User: A glutamate sits among the leucines of a helix in YukD, from Eubacteriales, and a nanobody is modelled against it.
The target is: MHNIMVTIENEQRTIQKDVEMPAHVRLALLRPELLGLMKVNVLNTNAKLYSVRLKRVLNDEETLGQAGIWNGDYLVLIEHG
The starting binder is: QVQLQESGGGLVQPGGSLRLSCAASGLISESYRLSWYRQAPGKERELVATTYRFLGSPQYADSVKGRFTISRDNAKNTVSLQMNSLKPEDTAVYYCNLKQYDGGVEPDYWGQGTQVTVSS

Computed backbone of the complex, before any changes:
Amino acid sequence: MHNIMVTIENEQRTIQKDVEMPAHVRLALLRPELLGLMKVNVLNTNAKLYSVRLKRVLNDEETLGQAGIWNGDYLVLIEHG
Amino acid sequence: QVQLQESGGGLVQPGGSLRLSCAASGLISESYRLSWYRQAPGKERELVATTYRFLGSPQYADSVKGRFTISRDNAKNTVSLQMNSLKPEDTAVYYCNLKQYDGGVEPDYWGQGTQVTVSS
């Protein structure tokens, strides 16, 4: 499976978007684009993705495929601040 | 240095179609965002459409949804804007914009623009 459809939410659950993402690209490369999509301040370098189903924060060095993310999973963009 | 060159603008009748292209060259980061903006005379530049290197979810201004489609050709480092059902309100200079993600500061690059005129 080359692309995975997931739902991305902000912590406040005021923004929710269905996003198609490549399963083979490291999260370090996807995260900046997700910040732009979710209209998060581009200087917020501490933002992380949390998997609701797996109940853990995803590592920037892994891919969605390596993390075991499936179509239809919910990921929460967690901002530090 | 990144350079952007737009093409495909012109004069078209209401209801017609145009396809804009933006060719990107230079040192481009692994993650980036490509957007089309437009500016009508006497108005502020406004975002029209955005696409990403990796994400498959293009974004559109409400005024163009269903009429405009942004797409990428990764082999040629180009992005295109297919504009259908054009209206006089779409008359503007259209600009290609690239934002790169490198170390927490987003460098911003602009093309010189291409004129689109929708008139009888």
How do they meet?

Advisor: That glutamate, target Glu33, hydrogen-bonds to the backbone of binder Arg53, Phe54 and Leu55 in CDR2, while CDR1 and CDR3 add contacts nearby. Numbering is sequential along each chain, not by an antibody scheme. All structures and outcomes here are computed, and none has been measured.

User: Would you expect S31V with Y52W to help this binder engage the target?

Advisor: No, the pair is predicted to hinder engagement. Binder Ser31 and Tyr52 hydrogen-bond to the target backbone at Leu29 and Leu37, respectively. Their replacements pack against the helix but make neither bond, and binder Gln59 loses its bond to target Lys17. Either change could be responsible.

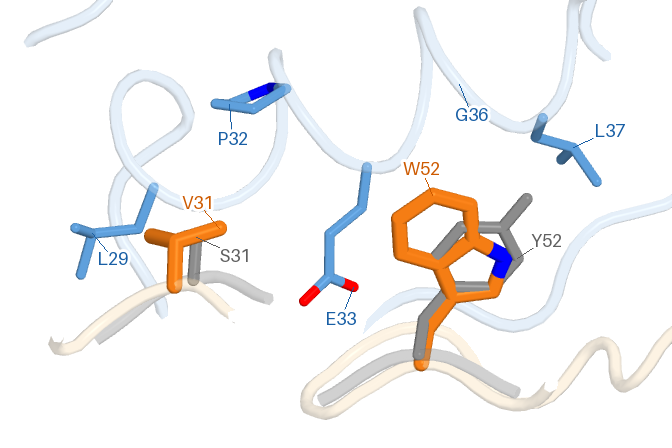
S31V and Y52W near target Leu29, Pro32, Glu33 and Leu37, with old side chains gray, new ones orange and target residues blue. Throughout, dashed lines are the polar contacts of just the one model drawn; some don't hold up in repeat predictions, and the text doesn't count them.

User: Would you keep the mutant with Y101S and G104A, or drop it?

Advisor: Drop it; predicted binding suffers badly. In CDR3, Tyr101 rests on target Pro32 and Glu33, whereas the small serine reaches only Pro32. Ala104 makes firmer contact with target Leu43, but binder Tyr52 and Ser57 each lose a hydrogen bond to the target backbone.

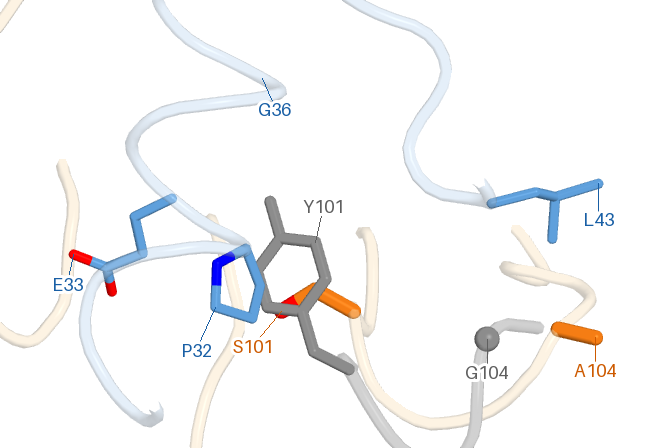
Y101S and G104A near target Pro32, Glu33 and Leu43.

User: Would L55Y destabilise the complex?

Advisor: Yes, severe destabilisation is predicted. Binder Leu55 sits between the target's strand and helix, touching Val19, Met21, Glu33, Leu34 and Leu37. With tyrosine, the binder cannot be placed reliably. The large ring probably does not fit this mostly hydrophobic pocket.

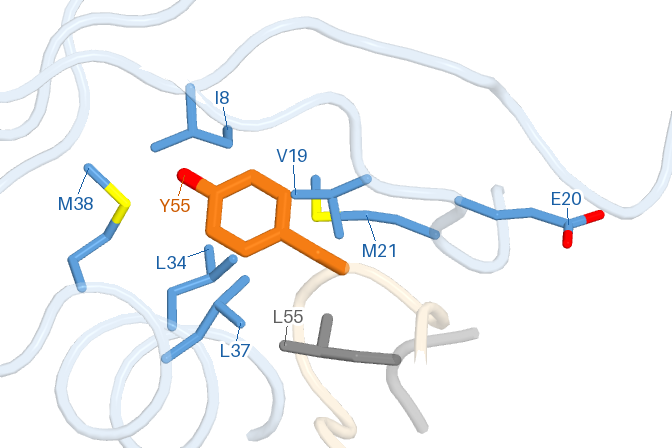
L55Y laid onto the earlier pose, among target Val19, Met21, Leu34 and Leu37.

User: Suppose someone swaps in Y52F. Is that an upgrade?

Advisor: No, it is a large predicted downgrade. Binder Phe52 still touches target Glu33, but both the packing against Leu37 and the hydrogen bond to its backbone disappear. In this design, the hydroxyl may help hold the ring against that end of the helix.

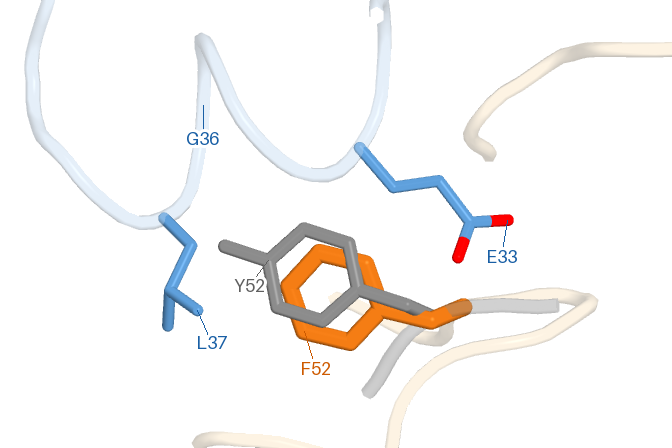
Y52F beside target Glu33, Gly36 and Leu37.

User: What consequence does Q100A have for binding?

Advisor: Essentially none is predicted. Neither residue at this CDR3 position contacts the target consistently. Hydrogen bonds from binder Ser57 to target Glu20 and from binder Gln59 to target Lys17 drop out at no evident cost. The change is not carried forward.

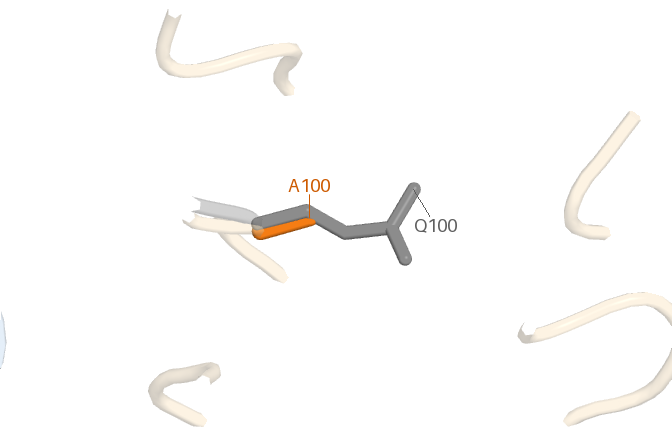
Q100A, with no target residue near enough to draw.

User: Does F54G give better affinity than the working design has?

Advisor: No, predicted affinity is far poorer. Binder Phe54 covers target Pro22, Val25, Leu29, Leu30 and Glu33, and the mutant has no dependable binding arrangement. Glycine presumably leaves this largely nonpolar patch bare and may also loosen the loop.

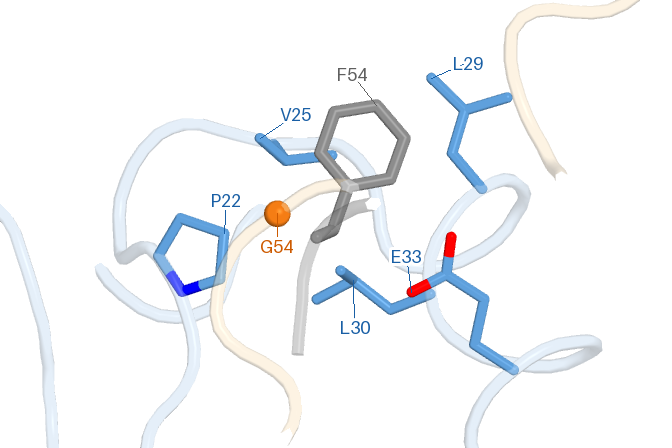
F54G superimposed on the earlier pose, near target Pro22, Val25, Leu29 and Leu30.

User: Would you expect F54K with L55K to help engagement?

Advisor: No, they should hinder it greatly, and the model finds no convincing complex. Both binder positions normally lie against hydrophobic target side chains, where burying charged lysines is likely costly even with target Glu33 nearby.

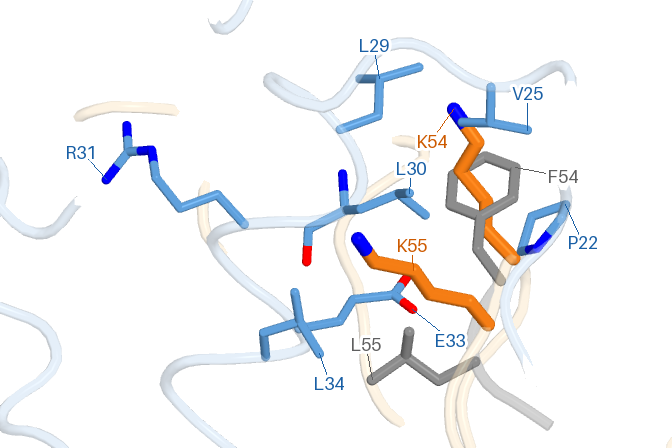
F54K and L55K laid onto the earlier pose, near target Leu29, Leu30, Glu33 and Leu34.

User: Would you keep or drop E30Y with Y52Q?

Advisor: Drop it; binding is expected to suffer heavily. Binder Glu30 originally touches target Leu29, and binder Tyr52 lies on target Glu33 and Leu37. Losing that ring may matter, but the mutant's placement is too uncertain to show new contacts, and neither change is tested alone.

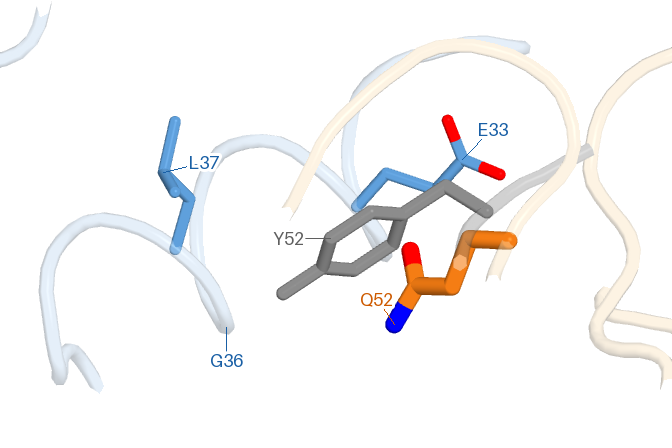
Y52Q beside target Glu33, Gly36 and Leu37.

User: Would you expect Y101F to destabilise the complex?

Advisor: No, the complex is predicted to be more stable. Binder Phe101 keeps the contacts with target Pro32 and Glu33 and adds Val42. A ring without the hydroxyl plausibly suits the nonpolar proline and valine better. This mutant replaces the starting sequence as the working design.

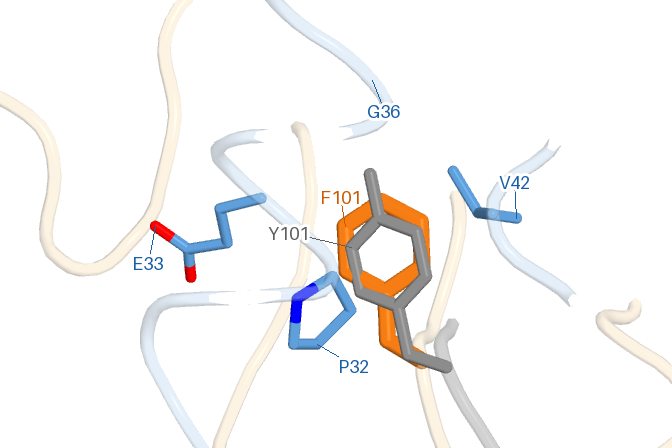
Y101F near target Pro32, Glu33 and Val42.

User: Would swapping in S31T and G56M be an upgrade?

Advisor: No, a steep downgrade is predicted. Binder Thr31 only grazes the helix, losing serine's hydrogen bond to target Leu29. Met56 keeps the backbone pairing with target Glu20 and adds packing there, but binder Tyr32 loses a backbone bond that it makes to target Glu33 in the working design. The damage may lie in CDR1, though the changes are not separated.

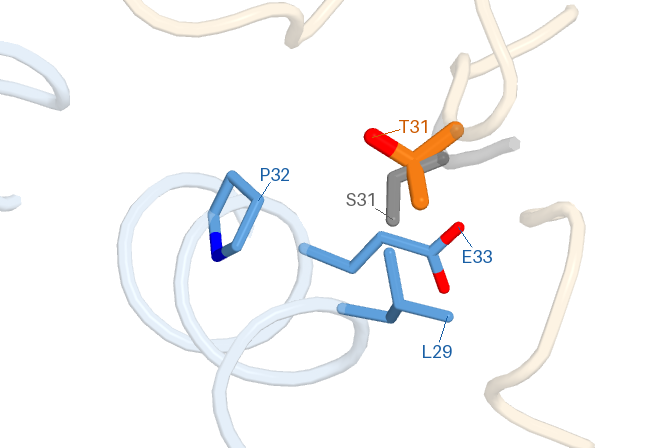
S31T beside target Leu29, Pro32 and Glu33.

User: What does L55T do to binding?

Advisor: Predicted binding becomes much weaker. Binder Thr55 still touches target Val19, Met21 and Leu34 and even adds a hydrogen bond to Glu33, but it stops packing against Glu33 and Leu37. Binder Tyr32 also loses its bond to that glutamate. A polar contact seems a poor substitute for filling the pocket.

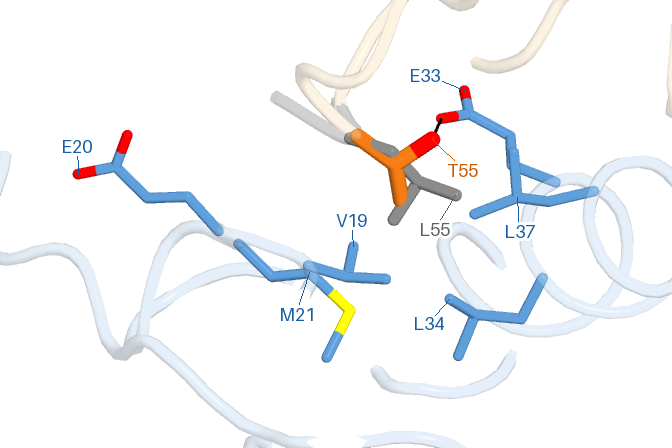
L55T among target Val19, Met21, Glu33, Leu34 and Leu37.

User: Does F54L with L55I give better affinity than the working design has?

Advisor: Yes, predicted affinity is better. Binder Ile55 keeps all of leucine's contacts, while Leu54 retains target Leu29, Leu30 and Glu33 but gives up Pro22 and Val25. Binder Ser57 gains packing on target Leu37, as does binder Gln59 on target Lys17. Binder Ser31 trades its bond to target Leu29 and its packing on Glu33 for a hydrogen bond to Glu33. The reshaped hydrophobic pair may seat the loop better, and both changes join the working design.

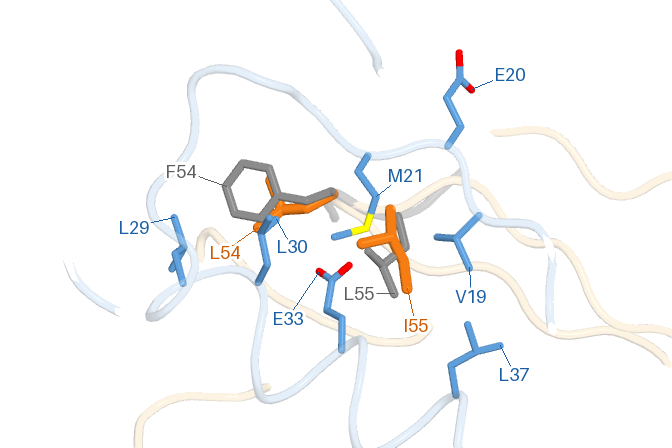
F54L and L55I near target Val19, Met21, Leu29, Leu30, Glu33 and Leu37.

User: Should Y52F with R53Y help the binder engage?

Advisor: No, it is predicted to hinder engagement severely, leaving no trustworthy pose. Binder Tyr52 now hydrogen-bonds to the backbone of target Gly36 and Leu37, which phenylalanine's side chain cannot do. Binder Arg53 bonds to target Glu33 through its backbone, so the contacts do not explain what replacing its side chain contributes.

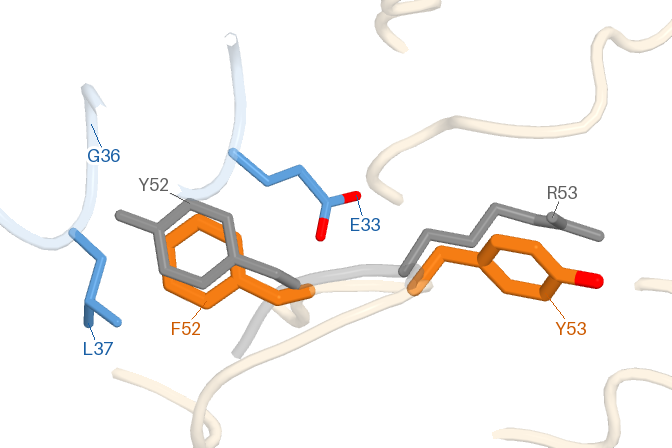
Y52F and R53Y near target Glu33, Gly36 and Leu37.

User: Would you keep the mutant with Y52F and G56S?

Advisor: Either way; predicted binding hardly shifts, so the working design stays. Binder Ser56 preserves the backbone bond to target Glu20. Phe52 loses its hydrogen bonds but packs against target Glu33, Gly36 and Leu37. Keeping hold of Leu37 may be why phenylalanine is tolerated here, unlike in the starting design.

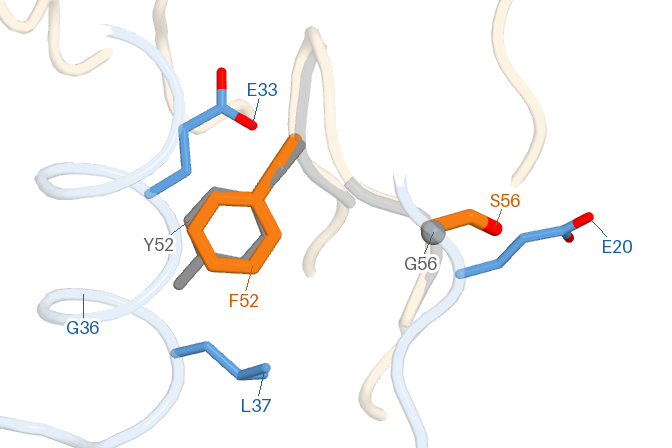
Y52F and G56S near target Glu20, Glu33, Gly36 and Leu37.

User: Would I55F with S57P destabilise the complex?

Advisor: Yes, the predicted loss is large, and no reliable arrangement emerges. Phenylalanine may crowd the pocket that binder Ile55 fills, echoing tyrosine there. Binder Ser57 bonds to the backbone of target Asp18 and touches Val19 and Leu37; proline cannot donate a hydrogen bond and could distort the loop.

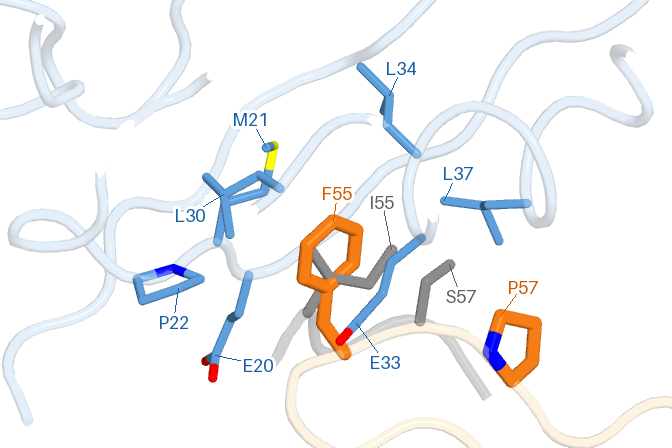
I55F and S57P near target Glu20, Met21, Leu34 and Leu37.

User: Suppose Y52H and G56Q go in together. Is that an upgrade?

Advisor: No, it is a major predicted downgrade, with the binder's position left uncertain. Histidine may be unable to match binder Tyr52's reach to target Gly36 and Leu37, and glutamine might disturb the backbone pairing with target Glu20. Their separate effects are unknown.

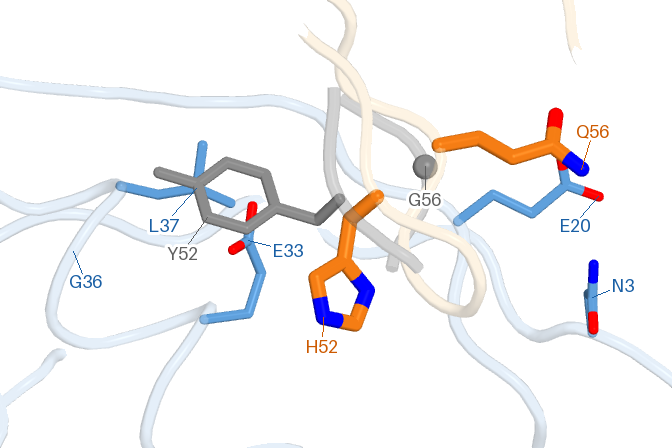
Y52H and G56Q near target Glu20, Glu33, Gly36 and Leu37.

User: What consequence does G56S have alone?

Advisor: Predicted binding is about unchanged. Like glycine, binder Ser56 pairs with target Glu20 backbone to backbone, and its side chain adds no contact. The working design keeps glycine.

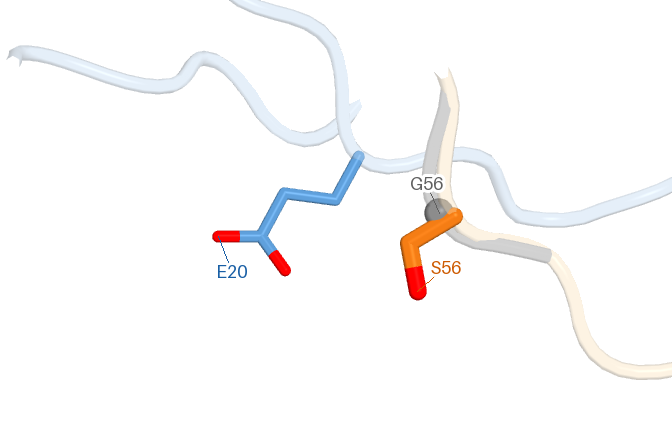
G56S beside target Glu20.

User: Which design comes out best?

Advisor: The one carrying F54L, L55I and Y101F. Its interface is modelled with confidence, and it is predicted to bind far better than the start.
Its sequence is: QVQLQESGGGLVQPGGSLRLSCAASGLISESYRLSWYRQAPGKERELVATTYRLIGSPQYADSVKGRFTISRDNAKNTVSLQMNSLKPEDTAVYYCNLKQFDGGVEPDYWGQGTQVTVSS

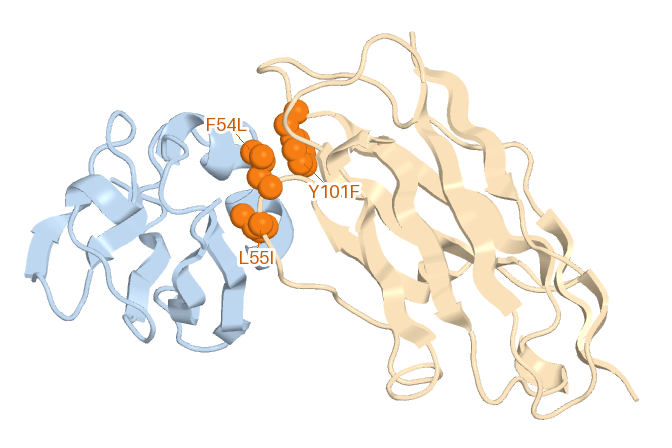
The final complex, with the target pale blue, the binder pale orange and the side chains changed by F54L, L55I and Y101F as orange spheres.

User: What does this target want from a binder?

Advisor: The predictions favor a CDR2 loop that offers its backbone to target Glu33 and hydrophobic side chains to the surface around it. Leucine at binder position 54 with isoleucine at 55 is the best pair tried. Tyrosine is the safest choice at 52, where contact with target Leu37 appears important, and phenylalanine at 101 suits target Pro32 and Val42. Along the target's strand, glycine or serine works at binder position 56, with binder Ser57 and Gln59 adding hydrogen bonds.

The predictions argue against glycine at 54, against aromatic or polar residues at 55, and against lysines at both. Mutants that replace Ser31, shrink residue 101 to serine or put proline at 57 also fare poorly, though each carries a second change that may share the blame.